# Side-chain swaps in a minibinder against a phage integrase domain

The target is the N-terminal SAM-like domain of a phage integrase from Sphingomonadaceae.

Target sequence: MAEVILPAVIGPRATAEGKDLAWEITKLQAGATITVNSELVAAYQAASSPHSIRALSSDIEAFDLWCRRAGRTTLPATAETVGDYLDARAENGSKPASLARYKASIGKVHQLLELKDPTQAQLVKLRLSTAEQKSAIRRRKTRPRCYMPGGVA

Starting binder sequence: QSEQEEVDELLNSFEDFIEEKYGEEAGRLYLELLQNGVDIDFIKESYKKMPDNKLDFNEFMEKLKEKLKQ

Structure prediction before any mutation:
């Protein structure tokens, strides 16, 4: 069963120049027909800073790309898919604050589409907690005793 | 560098600073709040105050919690 996300209504078109969250969502891989409440998405975007919308879009795009490569469905995602994604990102070097944000972004997009949010599943919470602990342990093993933050430069 | 990478650097540098200055438990609380979504500009402005000890950490955490409830 192959279905696509359909935009319901888009306000006056700013497609040439601005990031439109509803438009970005229509590009995502869907395993079922999803009706987009364009008014809800537009209201969320209007209530959010442009930087936060860009970050959300970037995060869900990264998740979508991973799902496509892994043969998984992006929307709606299963708890297992989200957990596997976070584990893969942790193994590939993503740090705790990044992992926390990736989970939040996946959850937000599901909420905006009025889908069951897979990130609220206990499995995802436990997988995230485990991935964060593993990442923190690796950081402690690689930091010198007299840590000097290098990221300021 | 992608938008995701820039935000990653911000949030993880902030975590490192919080853990160094306020301890591991403060860092875990920060991570717990992040997983529920945060305003990136709020974090960026707060981080600018950290190097000069101008950030009231308790006030920052309370504002972060308040924003997450909206």
């Amino acid at each position: 069963m192959a279905e696509v996300i359909l935009p319901a209504v888009i306000g006056p078109r700013a497609t040439a120049e601005g990031k439109d969250l509803a438009w970005e969502i229509t590009k995502l891989q869907a395993g079922a027909t999803i009706t987009v409440n364009s008014e809800l998405v537009a209201a969320y975007q209007a209530a959010s800073s442009p930087h936060s919308i860009r970050a959300l879009s970037s995060d869900i795009e990264a998740f979508d790309l991973w799902c496509r490569r892994a043969g998984r469905t992006t929307l709606p995602a299963t708890a297992e898919t989200v957990g596997d994604y976070l584990d893969a990102r942790a193994e590939n070097g993503s740090k705790p604050a990044s992992l926390a944000r990736y989970k939040a972004s996946i959850g937000k997009v599901h909420q905006l589409l009025e889908l069951k949010d897979p990130t609220q599943a206990q499995l995802v919470k436990l997988r995230l907690s485990t991935a964060e602990q593993k990442s923190a342990i690796r950081r402690r093993k690689t930091r010198p005793r007299c840590y000097m933050p290098g990221g300021v430069a | 560098q992608s938008e995701q990478e820039e935000v990653d650097e911000l949030l993880n540098s902030f975590e490192d600073f919080i853990e160094e200055k306020y301890g591991e438990e403060a860092g875990r609380l920060y991570l717990e709040l992040l997983q529920n979504g945060v305003d990136i500009d709020f974090i960026k402005e707060s981080y600018k105050k950290m190097p000069d000890n101008k950030l009231d950490f308790n006030e920052f955490m309370e504002k972060l919690k308040e924003k997450l409830k909206q």

Nothing here is measured in the lab: the structures and binding effects are all computational predictions.

Step 1. The binder with E3L and L31Y is predicted to underperform the starting design by a wide margin. In the starting design, binder Glu3 in helix 1 hydrogen-bonds to target His51 and forms a salt bridge with Arg54, while binder Leu31 in helix 2 rests against target Pro96, Ala97 and Glu132. Leucine cannot make those polar bonds and tyrosine may be too bulky, but the variant has no reliable pose to tell the two effects apart. The start remains the working design.

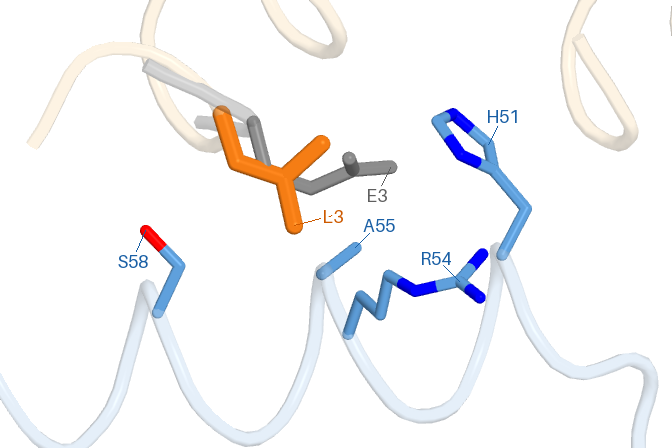
E3L near target His51 and Arg54, with the old side chain in gray, the new one in orange and target residues in blue. Dashes in these pictures mark polar contacts in a single prediction; the discussion ignores those that don't recur across predictions.

Step 2. In the Q4M variant, the predicted interaction with the target is strengthened. Binder Gln4 hydrogen-bonds to target Asp59, Arg89 and Arg101 and touches Tyr102; methionine instead lies against Ala55 and Ser58. Binder Asp8 also loses its hydrogen bond to target Tyr102. Polar groups must shed water to bind, so a flexible nonpolar chain covering these small helical residues may be the better trade. Q4M joins the working design.

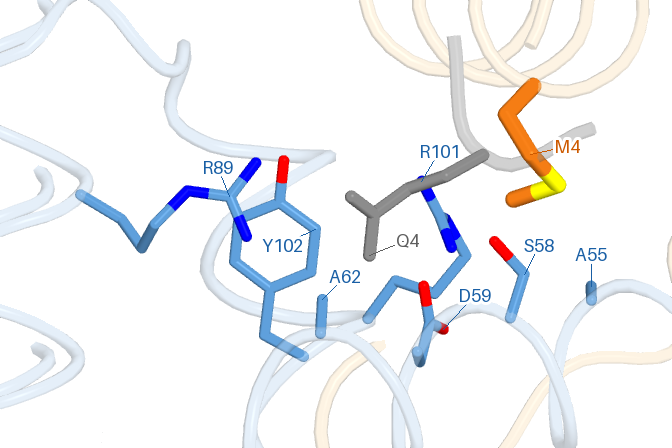
Q4M among target Ala55, Ser58, Asp59, Arg89, Arg101 and Tyr102.

Step 3. Applied to the working design, E3D with N12R strongly disfavors predicted binding. Binder Asn12, in helix 1, nestles against target Lys95 and Ala97 and hydrogen-bonds to Ser98 and the Ala97 backbone. Arginine would bring bulk and positive charge beside that lysine, while the shorter Asp3 might struggle to reach target Arg54. Either could matter, as no dependable pose emerges.

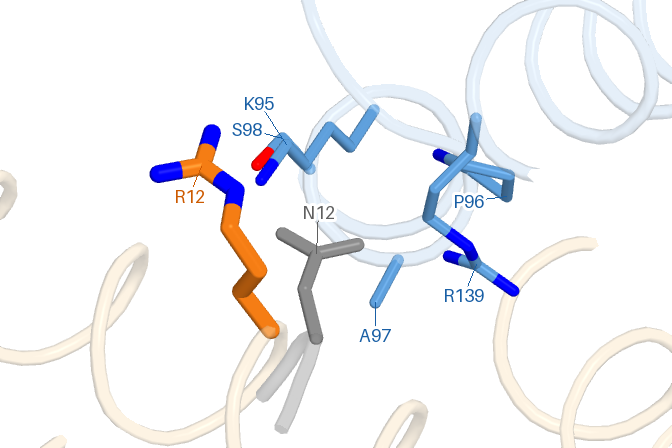
N12R overlaid on the earlier pose, near target Lys95, Ala97 and Ser98.

Step 4. Computationally, the binder carrying E3D and N12I binds very unfavorably compared with the working design. Its placement is again uncertain. Isoleucine cannot make the side-chain hydrogen bonds that binder Asn12 offers target Ala97 and Ser98, though E3D is also present and may share the blame.

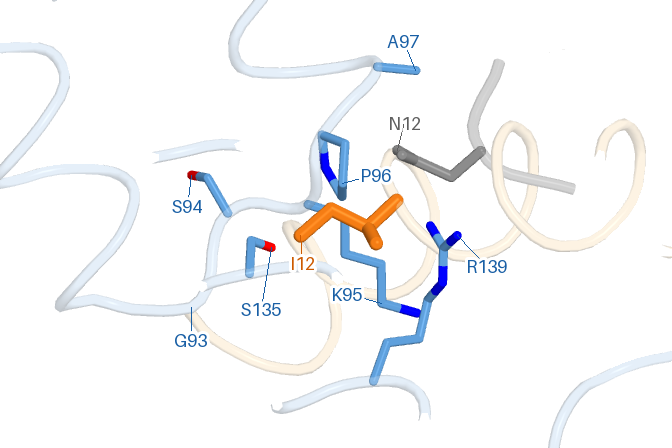
N12I overlaid on the earlier pose, near target Lys95, Pro96 and Ala97.

Step 5. The Q35I variant is predicted to engage the target far less strongly than the working design does. Binder Gln35, in helix 2, lies against target Ala100, Lys103 and Leu128 and hydrogen-bonds to the lysine. Isoleucine removes the amide and branches close to the backbone, which may fit poorly here, but there is no trustworthy pose to check.

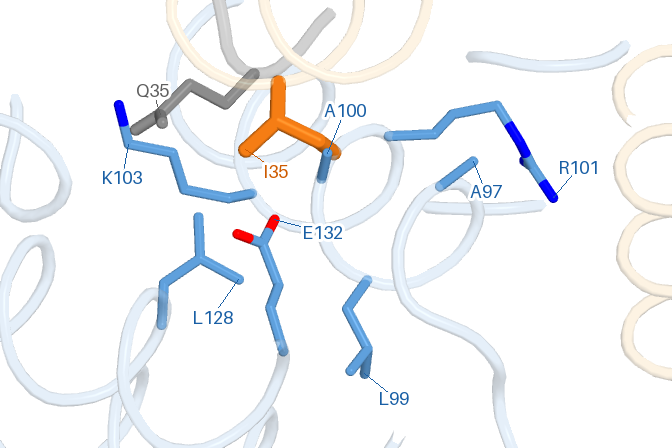
Q35I overlaid on the earlier pose, near target Ala100, Lys103 and Leu128.

Step 6. Variant E9W is predicted to be sharply affinity-lowering. Binder Glu9, in helix 1, has no consistent contact with the target, and the variant cannot be placed with confidence, so contacts do not explain this. Added bulk or the loss of negative charge near an arginine-rich surface are only guesses.

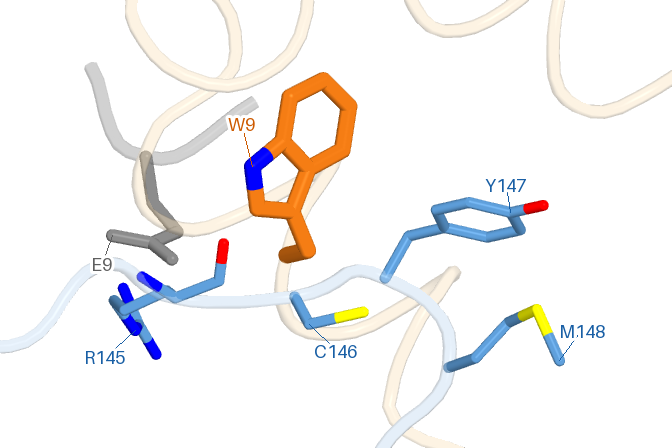
E9W overlaid on the earlier pose, near target Arg145, Tyr147 and Met148.

Step 7. The binder with M4F and L31Y is expected to fall far short of the working design. Rigid aromatic rings replace the binder methionine on target Ala55 and Ser58 and the binder leucine on Pro96, Ala97 and Glu132, and no convincing pose results. Both L31Y variants fare badly, which hints at crowding, although neither tests it alone.

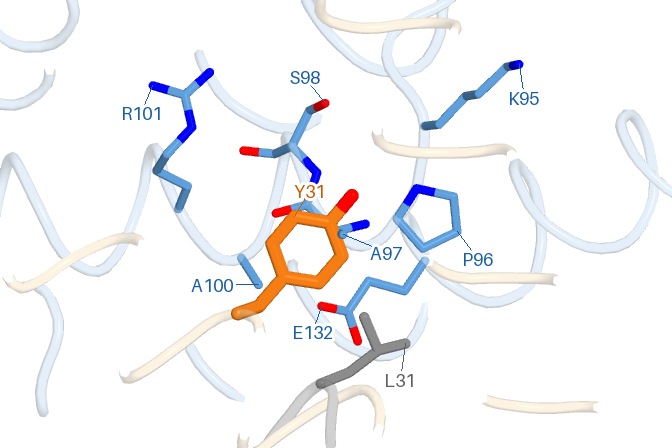
L31Y overlaid on the earlier pose, near target Pro96, Ala97 and Glu132.

Step 8. In the M4L plus D39Y variant, the modelled interaction is greatly weakened. Binder Leu4 keeps target Ser58 but loses Ala55. In a binder loop, Asp39 brushes target Ser49 and Ser52, whereas Tyr39 only grazes Tyr44, and neighboring binder Ile40 loses its backbone hydrogen bond to Ser52. New contacts from binder Leu34 to target Ala100, and from the Gln35 backbone to Lys103, evidently do not compensate. Either swap could be responsible.

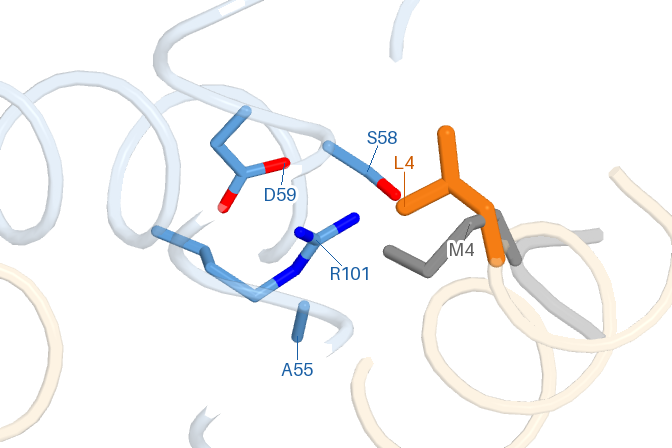
M4L beside target Ala55 and Ser58.

Step 9. Applied together, D41E and M50K are about binding-neutral in the prediction. Binder Asp41, in helix 3, hydrogen-bonds to target Ser49 and His51; glutamate touches both and keeps the bond to His51. Neither residue at binder position 50 makes a lasting contact, and the binder's Gln35 backbone gains a bond to target Lys103. Position 41 seems to have room for a longer acid, but neither swap is kept.

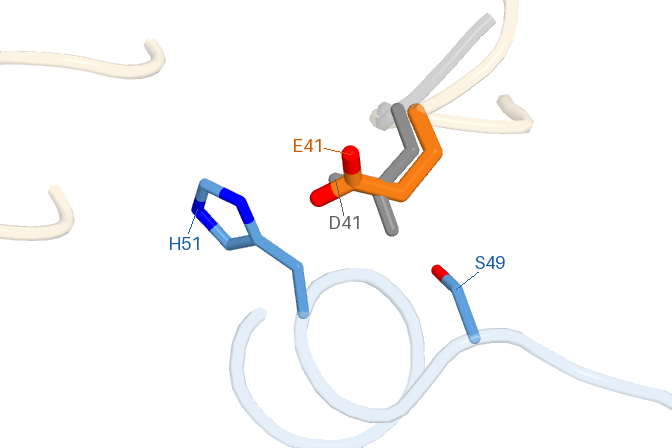
D41E beside target Ser49 and His51.

Step 10. Computationally, the binder carrying N12Q binds much less favorably than the working design. Glutamine keeps the amide and adds only a methylene, yet the complex no longer has a reliable pose. The bonds from binder Asn12 to target Ser98 and the Ala97 backbone probably depend on its exact reach.

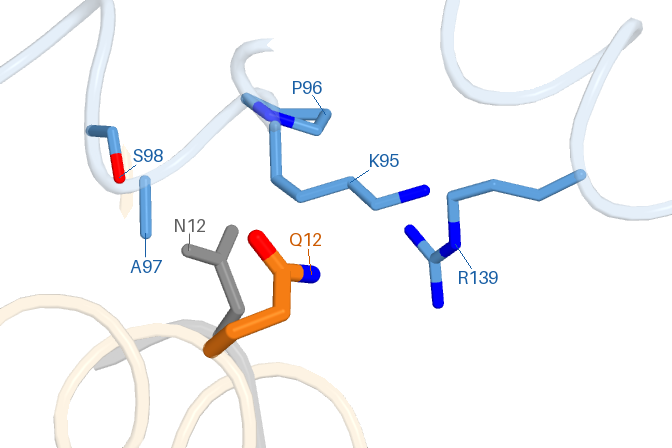
N12Q near target Lys95, Ala97 and Ser98.

Step 11. The D8E variant is predicted to engage the target much less strongly than the working design does. Binder Glu8, in helix 1, retains the salt bridge to target Arg101, but hydrogen-bonds to Tyr102 in place of Ser98. Binder Val7 loses target His51, while binder Glu19 gains a salt bridge to Arg140. The shorter acid may sit better between Ser98 and Arg101, though these shifts hardly explain so large a drop.

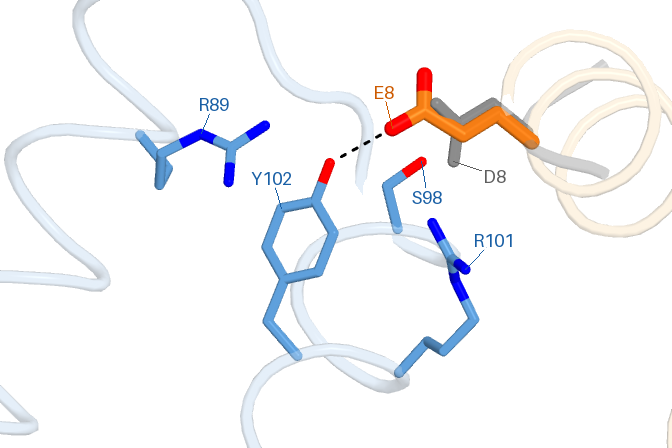
D8E among target Ser98, Arg101 and Tyr102.

Step 12. Variant E19G plus L31I is computed to be heavily affinity-lowering. Binder Glu19 has no stable target contact in the working design, but glycine may loosen helix 1. Isoleucine changes the shape that binder position 31 presents to target Pro96, Ala97 and Glu132. With the pose unresolved, both explanations stay open.

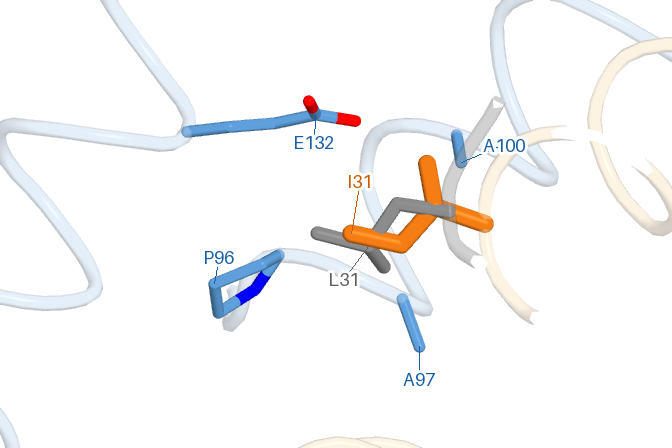
L31I overlaid on the earlier pose, near target Pro96, Ala97 and Glu132.

Step 13. The binder with N12A is predicted to underperform the working design badly. Binder Ala12 still touches target Lys95, but the hydrogen bonds to Ala97 and Ser98 are gone. The pose shifts, and binder Val7 leaves target His51. Being small is apparently not enough at position 12, where a polar tip seems to hold the helix in register.

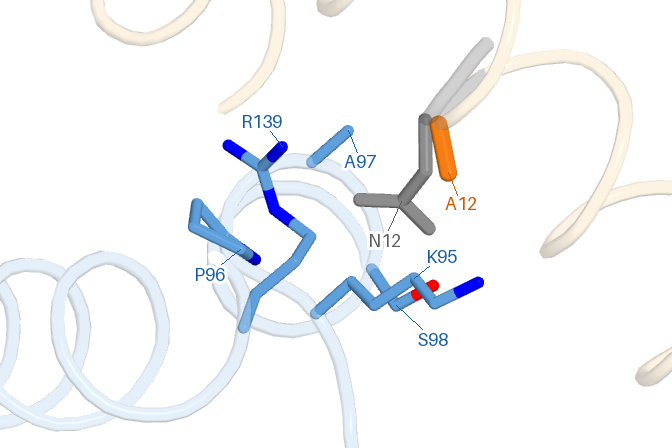
N12A near target Lys95, Ala97 and Ser98.

Step 14. In the L34H plus I40V variant, the predicted interaction is severely weakened. Binder Leu34, in helix 2, covers target Ala97, and binder Ile40, in helix 3, touches His51 and bonds through its backbone to Ser52. Histidine is a polar partner for an alanine, and valine offers less surface than isoleucine. No credible pose is available to show which matters.

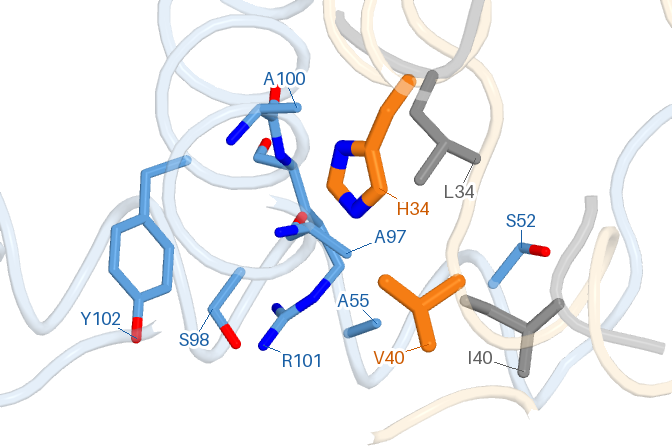
L34H and I40V overlaid on the earlier pose, near target Ser52, Ala97 and Ala100.

Step 15. Applied to the working design, Q35A with V38A favors predicted binding. Binder Ala35 keeps target Ala100, gives up Leu128, and bonds to Lys103 through its backbone. In the binder's loop, Ala38 loses valine's faint contact with target Ser52. Binder Asn36 gains a hydrogen bond to target Lys103, Glu19 pairs with Arg140, and Ile40 moves from His51 to Arg101, while Val7 loses His51 and Leu11 slips off Arg101. A small, helix-friendly residue may let helix 2 settle where isoleucine could not, but neither swap can be credited alone. Both join the working design.

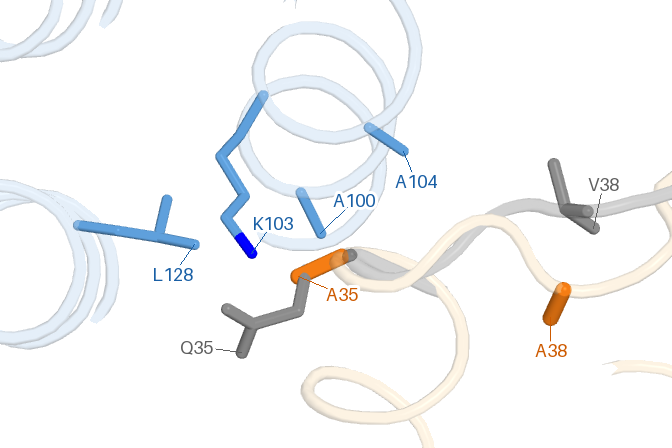
Q35A and V38A, with target Ala100, Lys103 and Leu128.

Step 16. Computationally, the binder carrying N12D binds very unfavorably compared with the working design. Binder Asp12 retains target Lys95 and the bond to the Ala97 backbone, but loses Ser98. Aspartate matches asparagine in size but cannot donate a side-chain hydrogen bond, which may matter in this arrangement.

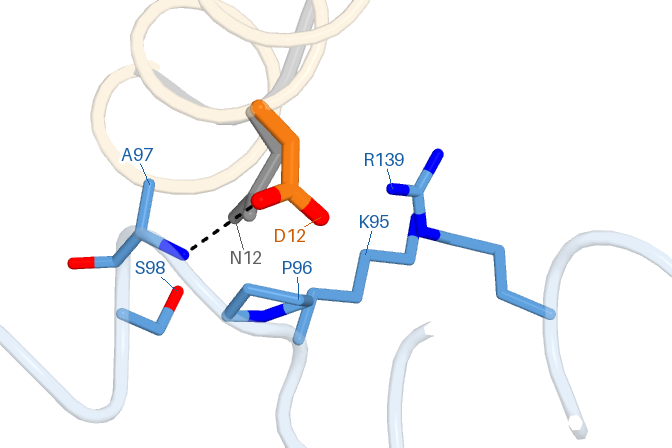
N12D beside target Lys95, Ala97 and Ser98.

Step 17. The N12D plus G27A variant is expected to engage the target far less strongly than the working design does. This time binder Asp12 keeps target Lys95 and Ser98 but loses Ala97. Position 27, in binder helix 2, makes no persistent contact either way. Binder Asp8 gains a bond to target Tyr102, while Glu3 stops resting on His51 and Asn36 loses Lys103. G27A does not rescue the aspartate.

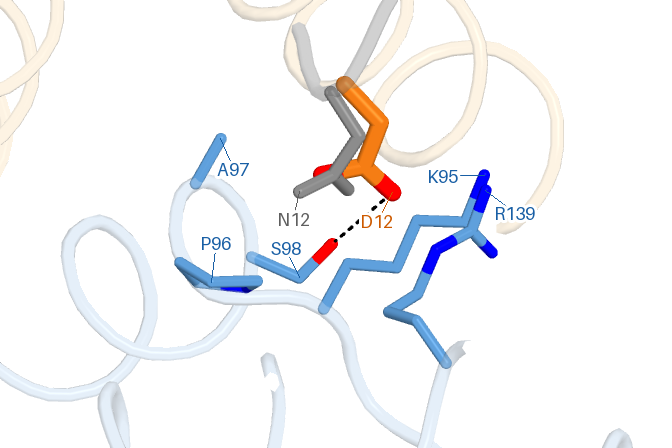
N12D in the G27A variant, near target Lys95, Ala97 and Ser98.

Step 18. Variant L11V plus N12D is predicted to be roughly affinity-preserving. Binder Leu11 only skims target Ala97 and Arg101, whereas Val11 sits against Ala97. Binder Asp12 still touches target Lys95 and now bonds to both the backbone and side chain of Ser98. Binder Met4 trades target Ala55 for Ala62 and Tyr102, and Asp8 gains Tyr102, while Glu19 loses Arg140 and Leu31 loses Glu132. Comparison with step 16 shows that L11V offsets the predicted cost of N12D, perhaps by letting the aspartate seat differently. With no net gain, the pair is not kept.

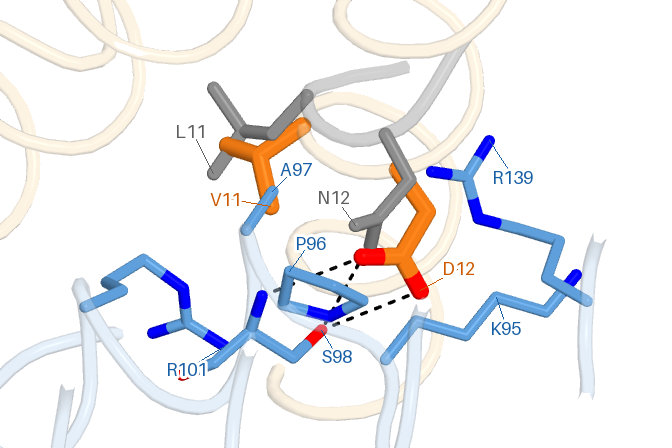
N12D and L11V near target Lys95, Ala97, Ser98 and Arg101.

The best design overall comes from step 15 and carries Q4M, Q35A and V38A. It is predicted to bind far better than the start, with a confidently modelled interface.

Final binder sequence: QSEMEEVDELLNSFEDFIEEKYGEEAGRLYLELLANGADIDFIKESYKKMPDNKLDFNEFMEKLKEKLKQ

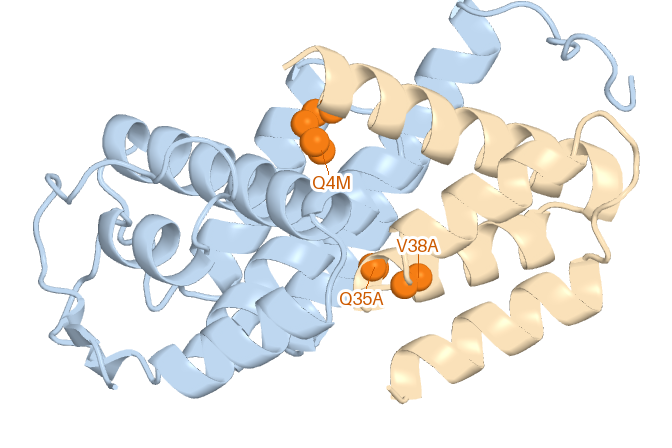
The final complex, with the target in pale blue, the binder in pale orange and the side chains that differ from the start as orange spheres.

For this target, the predictions favor short polar side chains at the center of binder helix 1: Asn12 against target Ala97 and Ser98, and Asp8 between Ser98 and Arg101. Around them, they favor modestly sized nonpolar residues, with Met4 on target Ala55 and Ser58, Leu31 and Leu34 over Pro96, Ala97 and Ala100, and Ile40 on Arg101. Alanines at 35 and 38 are favored as a pair, with Asn36 reaching target Lys103.

Binder acids meet the target's arginines: Glu3 with Arg54, Glu15 and Asp16 with Arg139, Glu19 and Glu24 with Arg140, and Glu20 with Arg145. Binder Phe17 and Met50 touch target Met148. None of these positions is tested alone, and position 41, near target Ser49, appears to accept either acid.

The predictions argue against lengthening Asp8 or Asn12, removing the polar group at 12, or placing aspartate there without valine at 11. They also disfavor isoleucine at 35 and tryptophan at 9. Aromatic residues at 4, 31, 34 and 39 are suspect too, though that evidence comes only from paired swaps.